The target was the guanine nucleotide exchange factor MSS4 from Pneumocystis, with the sequence: MSDNKEITERIRNSDILYCPYPKCKSVILLKGMGVLVYRRNRILDNSCKLPSNAMSTFWTVSSPFIFENLGFSNDIEGNIKFLICADCDRGPLGYHDPNVLNNGEKEYLLATDRVIYGLSNDTDENYK

The starting binder was a 122-residue nanobody: QVQLQESGGGLVQPGGSLRLSCAASGFISPDGGMYWVRQAPGEGREWVSVIVVDDGKTYYADSVKGRFTIARDNVKNTLYLLMDSLKSDDTAVYYCAAADSPERFSRKDAHWGQGTQVTVSS

Folding the sequences together gives this model.
Amino acid sequence: MSDNKEITERIRNSDILYCPYPKCKSVILLKGMGVLVYRRNRILDNSCKLPSNAMSTFWTVSSPFIFENLGFSNDIEGNIKFLICADCDRGPLGYHDPNVLNNGEKEYLLATDRVIYGLSNDTDENYK
Amino acid sequence: QVQLQESGGGLVQPGGSLRLSCAASGFISPDGGMYWVRQAPGEGREWVSVIVVDDGKTYYADSVKGRFTIARDNVKNTLYLLMDSLKSDDTAVYYCAAADSPERFSRKDAHWGQGTQVTVSS
């Protein structure tokens, strides 16, 4: 039994993804390291009264060590963990459910709308 | 205090092979990861591969998958990168790095080596 719908082609982030918070701008994920997936938005379960079946897009990564910068905080009402920026400790940037595997791989889900895509003139030239 | 030292870089022709080593001194957390990052001249750093210390799981960037193999010798505390079918695009300085925990890390605060140059050229 699997929730892996629409696995036809992998769409990867074409930009470096950055922490969205003021005065941080830490790199979260390098180009091409995430894969676009459509999943239940567990971030919304405890922040507002949205339906529990709300869906959103995420960049999935199979190990936390693939991120450039990552921390976790716990969801007080479940066993999922929210992703946070390790440099500024702010979030949620996404979530991880340790009980869910996709084809035997863990999913660390970075929300596509909670990161900044590429920086123009001030991009760190040491990153691809 | 982990110290990392890369070696094994050099000049190699396209299609050739190379084995990089990264000697680690000090404690590597069993919850941590060791990994390779590369940087070509005038470009940003590119993540290459990681091995999780505890369970030995490995992950690769698509650009190297099937050609590179990451491995770790726990007894010698040494990380390896076996590079086969090398291409000119693989030319870069290769850095070894170590992260202490999957629960919180920033790569800018990780333990880094000095790098070893790999040049793929005819």

The site centred on a helical stretch of the target, Pro64 to Ile66, and the following loop, Phe67 to Phe72, with Ala86 and Asp87 nearby. The nanobody engaged it through CDR3, supported by CDR2 and the framework. Residues are numbered sequentially along each chain, not by an antibody scheme. All structures and binding changes were computational predictions, not experimental observations. Each trial was compared with the parent, the best design at that point.

In the first trial, the phenylalanine 105 to alanine variant was predicted to bind about as well as the parent. This CDR3 residue lost its packing against target Pro64, Phe65 and Phe67, but its backbone remained hydrogen-bonded to target Leu70 and also engaged Asn69. The ring appeared dispensable, although the substitution was not retained.

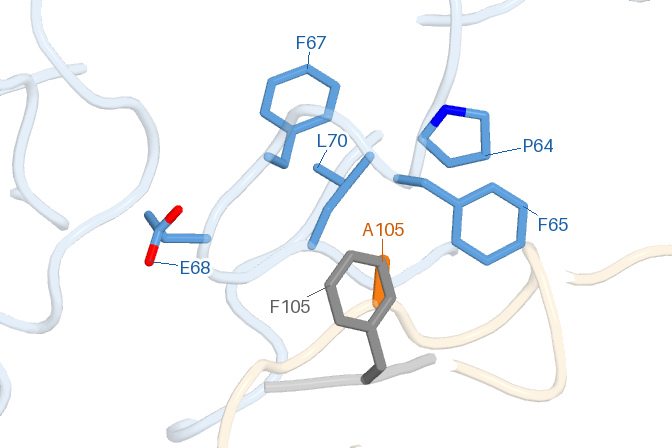
Phenylalanine 105 to alanine beside target Pro64, Phe65 and Phe67, with the old side chain gray, the new one orange and target residues blue. Here and below, any dashes link polar atoms that lie close in one sampled model; the discussion ignores those that don't recur across predictions.

Changing glutamate 103 to leucine, arginine 104 to methionine and lysine 108 to tyrosine made predicted binding fall sharply. The original residues had formed salt bridges with target Lys81, Asp89 and Asp87, respectively. Lost charge complementarity was a plausible cause, but the variant had no reliable pose to confirm it.

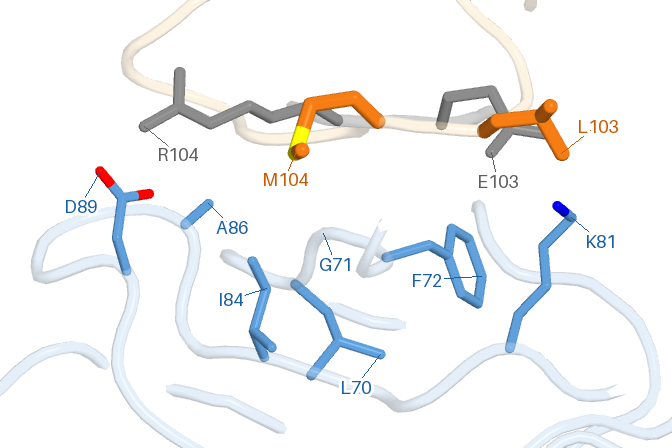
Arginine 104 to methionine and glutamate 103 to leucine, near target Lys81, Ala86 and Asp89.

Computed binding after the substitution of serine 106 to glycine was essentially the same, and serine was kept. A hydrogen bond to target Asp87 disappeared, while the backbone of binder Arg107 gained one to target Asn69, possibly in compensation.

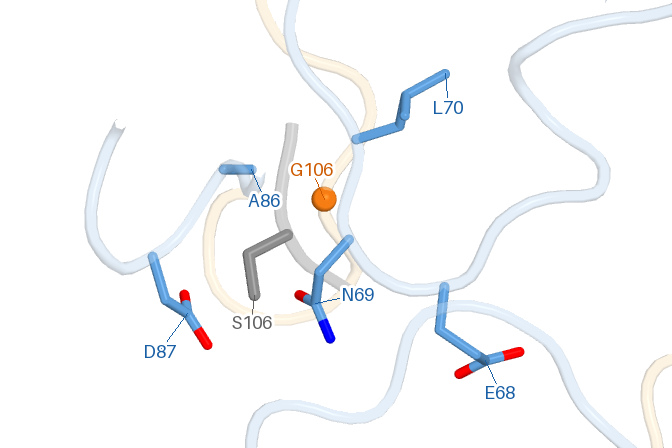
Serine 106 to glycine, near target Asn69 and Asp87.

In CDR2, changing tyrosine 59 to asparagine likely left complex formation unaffected in the model. Packing against target Ser62, Ser63 and Ile66 gave way to a hydrogen bond with Ser62, and binder Val50 settled against target Phe65. The exchange appeared even, and the parent stood.

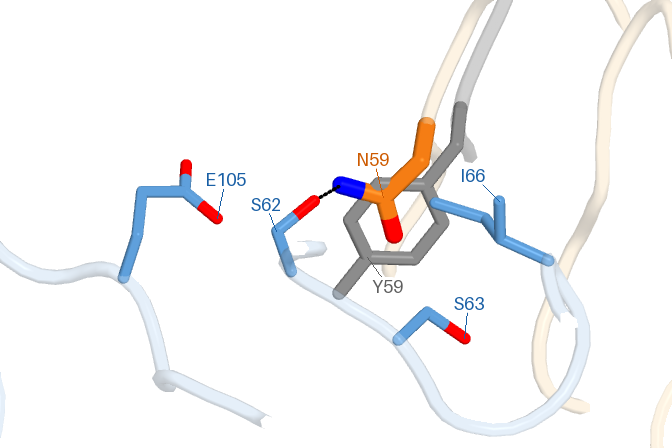
Tyrosine 59 to asparagine, beside target Ser62, Ser63 and Ile66.

The variant combining tyrosine 59 to arginine, alanine 99 to tyrosine and phenylalanine 105 to arginine was expected to bind far less tightly than the parent. It could not be placed with confidence. Charged groups may have suited the nonpolar surface of target Pro64 to Ile66 poorly, though the added bulk at binder position 99 could also have contributed.

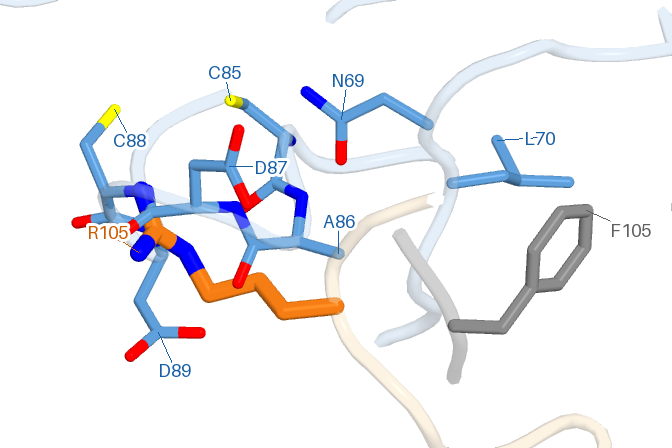
Phenylalanine 105 to arginine, laid onto the parent's pose, with target Leu70, Ala86 and Asp87.

With valine 52 to tyrosine, serine 106 to arginine and arginine 107 to lysine, predicted binding went down. Binder Arg107 had formed a salt bridge with target Glu68 and hydrogen bonds to the backbone of Phe65 and Phe67. Lysine preserved that charge, but an uncertain pose and the enlarged side chains at 52 and 106 left the cause unresolved.

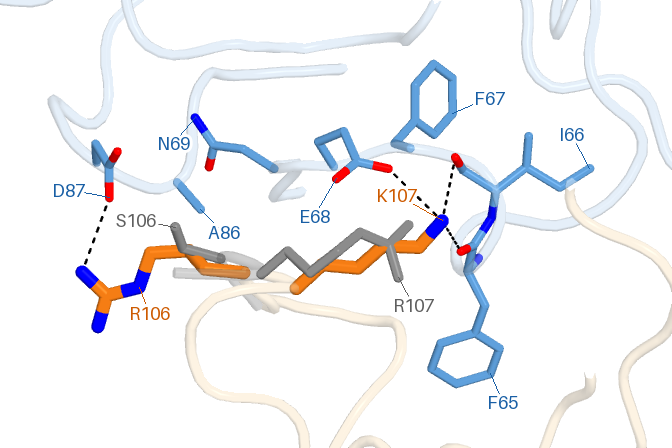
Arginine 107 to lysine and serine 106 to arginine, near target Glu68 and Asp87.

Modelled binding after glycine 32 to leucine, arginine 104 to serine and phenylalanine 105 to glycine was much weaker. No dependable structure emerged. The CDR3 substitutions removed side chains that had rested against target Ala86 and Phe65, while the CDR1 substitution added bulk near Phe65, and their effects could not be separated.

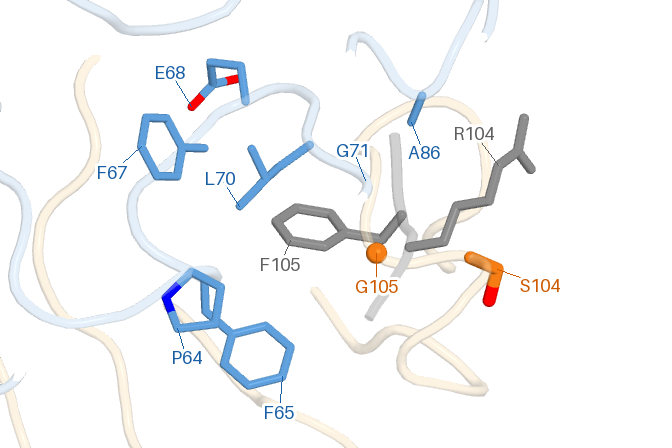
Phenylalanine 105 to glycine and arginine 104 to serine, laid onto the parent's pose near target Phe65 and Ala86.

Combining glycine 32 to leucine, tyrosine 59 to arginine and glutamate 103 to alanine was predicted to disfavor complex formation strongly. Alanine could not preserve the salt bridge to target Lys81, but the new contacts were uncertain. Binder Leu32, shared with the preceding trial, was another possible cause.

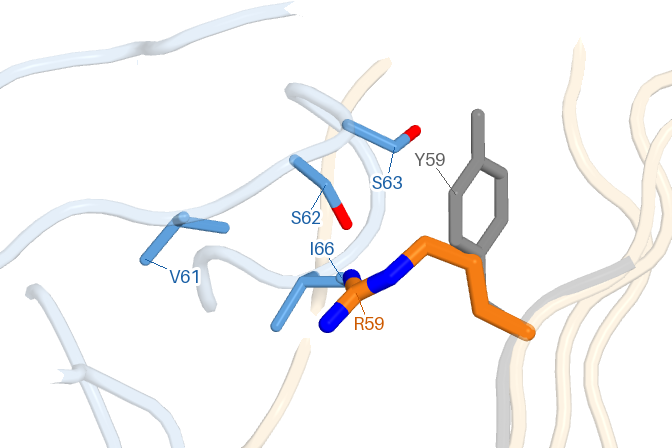
Tyrosine 59 to arginine, superimposed on the parent's pose beside target Ser62, Ser63 and Ile66.

The variant carrying tyrosine 59 to leucine, glutamate 103 to proline and serine 106 to threonine was expected to bind less tightly than the parent. Binder Glu103 had made a backbone hydrogen bond with target Phe72. Proline, which restricts the backbone and lacks an amide hydrogen, may have disturbed this segment, although no trustworthy pose was obtained.

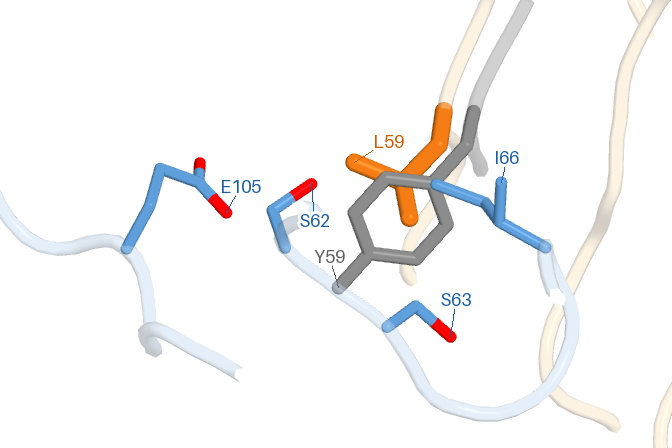
Tyrosine 59 to leucine, beside target Ser62, Ser63 and Ile66.

On changing arginine 107 to tyrosine, predicted binding went up, and this variant became the parent. Tyrosine gave up the salt bridge to target Glu68 and the hydrogen bonds to Phe65 and Phe67, but kept the backbone bond to Glu68 and added one to Asn69. The framework appeared to take over the vacated roles: binder Arg45 paired with target Glu68, and binder Trp47 bonded to the backbone of target Phe65. The benefit may therefore have come from rearrangement around the substituted residue.

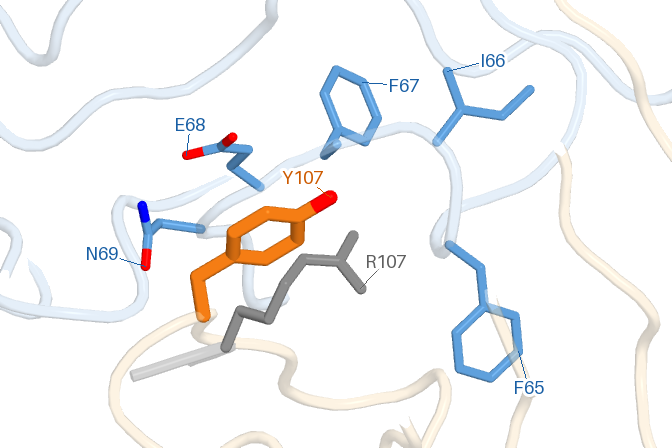
Arginine 107 to tyrosine, beside target Phe65, Glu68 and Asn69.

Computed binding after proline 102 to methionine, phenylalanine 105 to glutamine and lysine 108 to serine was much stronger, and all three were carried forward. Binder Met102 lay against target Pro64 and Phe65, where the parent's proline had reached only Phe65. Binder Gln105 also covered these residues and kept the backbone bond to target Leu70, whereas binder Ser108 made no lasting contact. Better coverage of the helix was a reasonable explanation, but no single substitution could be credited.

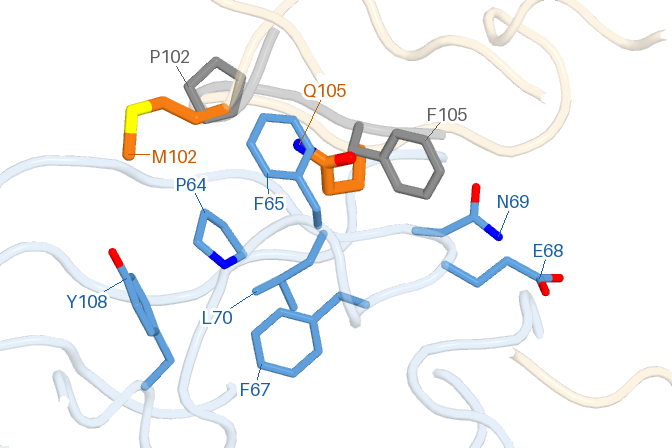
Phenylalanine 105 to glutamine and proline 102 to methionine, near target Pro64, Phe65 and Phe67.

Together, alanine 99 to tyrosine, arginine 104 to tryptophan and glutamine 105 to methionine were predicted to disfavor complex formation markedly. The tryptophan spread across target Gly71, Ile84, Ala86 and Asp89, but binder Tyr107 lost its packing and backbone bond with target Glu68. Broader contact in one place may have displaced CDR3 in another.

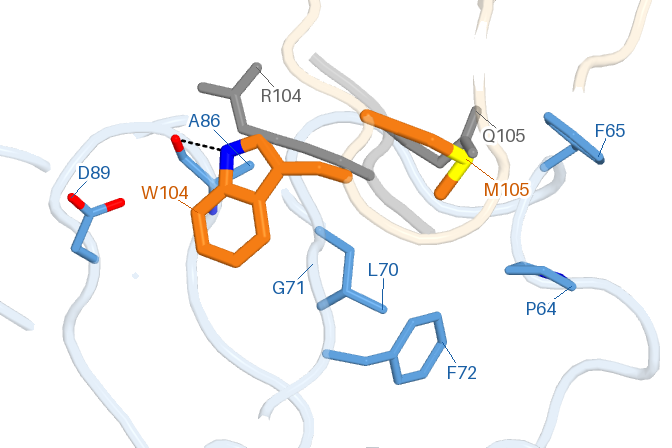
Glutamine 105 to methionine and arginine 104 to tryptophan, near target Phe65, Gly71 and Ala86.

The glutamate 103 to glutamine variant was expected to bind less tightly than the parent. It gained a backbone hydrogen bond with target Phe72 but lost the salt bridge to Lys81. Because the two side chains are similar in size, this isolated substitution suggested that the negative charge mattered.

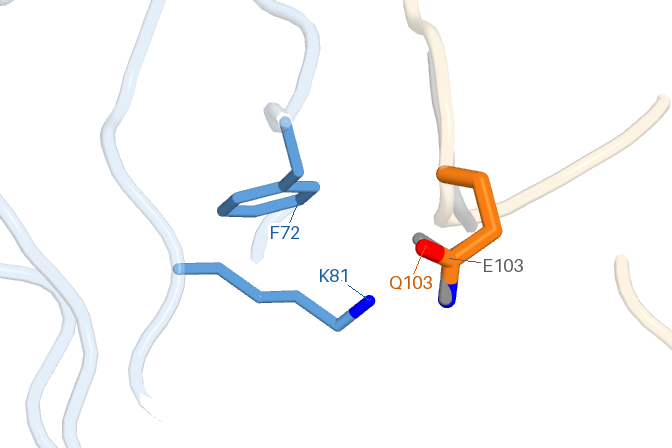
Glutamate 103 to glutamine, with target Phe72 and Lys81.

With glycine 33 to isoleucine, serine 101 to phenylalanine and methionine 102 to lysine, predicted binding dropped steeply. The small residues had only grazed target Phe65, while methionine had packed against it. Crowding or a new charge beside that ring could have been responsible, but the pose was too uncertain to tell.

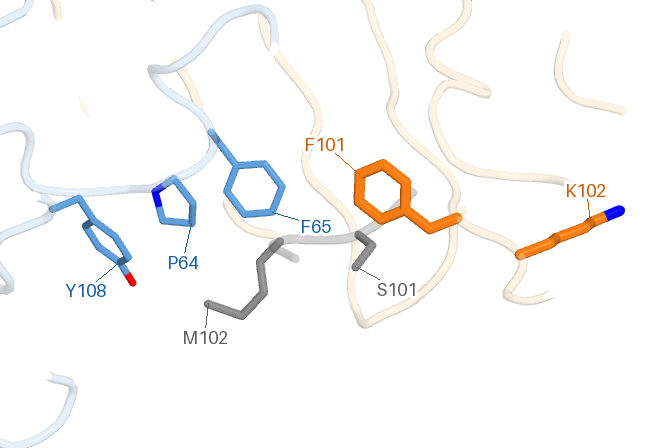
Serine 101 to phenylalanine and methionine 102 to lysine, laid onto the parent's pose near target Pro64 and Phe65.

Modelled binding after methionine 102 to tyrosine, glutamine 105 to isoleucine and serine 108 to lysine was stronger, giving a new parent. The tyrosine rested on target Phe65, and the isoleucine covered Pro64 and Phe65 while retaining the backbone bond to Leu70. The restored lysine formed a salt bridge with target Asp87. Nonpolar packing and charge pairing may both have helped.

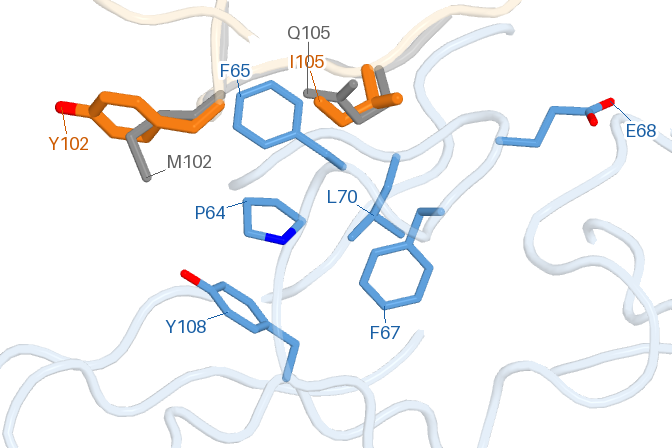
Glutamine 105 to isoleucine and methionine 102 to tyrosine, near target Pro64, Phe65 and Leu70.

On its own, glycine 32 to leucine was predicted to disfavor complex formation strongly. Glycine had only brushed target Phe65, and leucine made no stable target contact. Binder Lys65 moved near the like-charged target Arg12, but the contacts hardly explained so large a loss. CDR1 may have required glycine's small size or backbone freedom, consistent with both earlier trials containing this substitution.

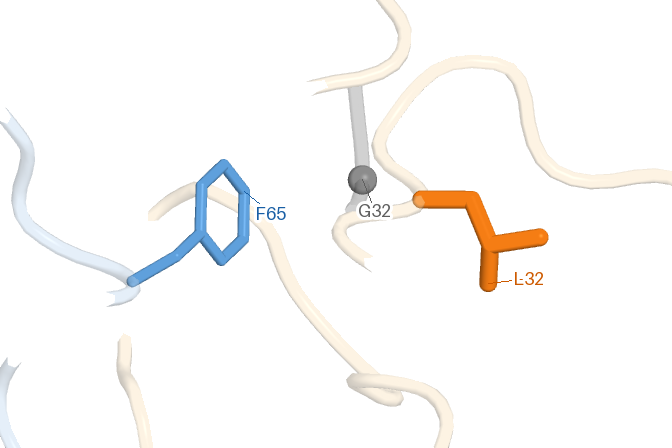
Glycine 32 to leucine, near target Phe65.

The variant with glycine 32 to phenylalanine, tyrosine 102 to phenylalanine and arginine 104 to glutamine was expected to bind far less tightly than the parent. Its position on the target could not be established. Bulk at binder position 32 was again suspect, as was removal of the arginine that had bonded to the backbone of target Ala86.

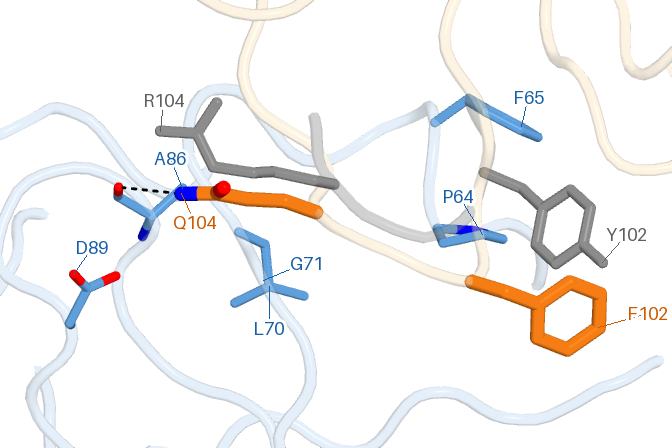
Arginine 104 to glutamine and tyrosine 102 to phenylalanine, near target Phe65, Ala86 and Asp89.

The best design came from the fifteenth trial and was predicted to bind far more strongly than the start. Its net substitutions were proline 102 to tyrosine, phenylalanine 105 to isoleucine and arginine 107 to tyrosine, giving the sequence: QVQLQESGGGLVQPGGSLRLSCAASGFISPDGGMYWVRQAPGEGREWVSVIVVDDGKTYYADSVKGRFTIARDNVKNTLYLLMDSLKSDDTAVYYCAAADSYERISYKDAHWGQGTQVTVSS

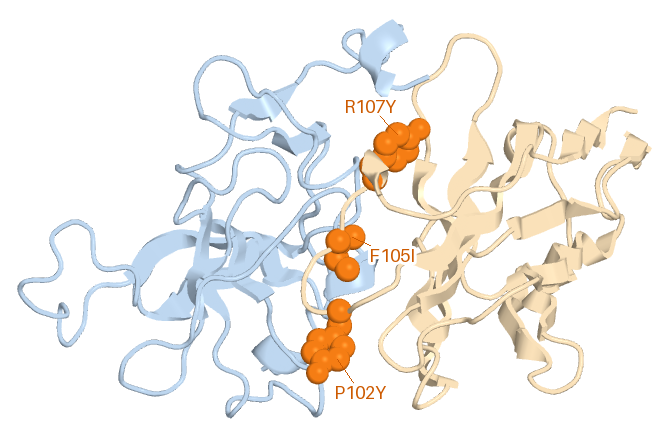
The final complex, with the target pale blue, the binder pale orange and side chains that differ from the start as orange spheres.

Overall, the predictions favored a binder that surrounded target Phe65 with uncharged side chains, here Val50, Val52, Ala99, Tyr102 and Ile105, while binder Trp47 and Tyr59 covered target Ile66. Position 105 did not need an aromatic ring, and every tolerated residue there kept the backbone bond to target Leu70. Tyrosine was preferred to arginine at 107, with binder Arg45 pairing with target Glu68. Around this core, the favored design kept an acid at 103, an arginine at 104 against target Ala86 and a lysine at 108 opposite target Asp87.

The clearest changes to avoid were adding bulk at binder Gly32 and neutralizing binder Glu103. Replacing Arg104, or introducing tyrosine at 99 or arginine at 59, always accompanied large predicted losses, although these substitutions were tested only in combination.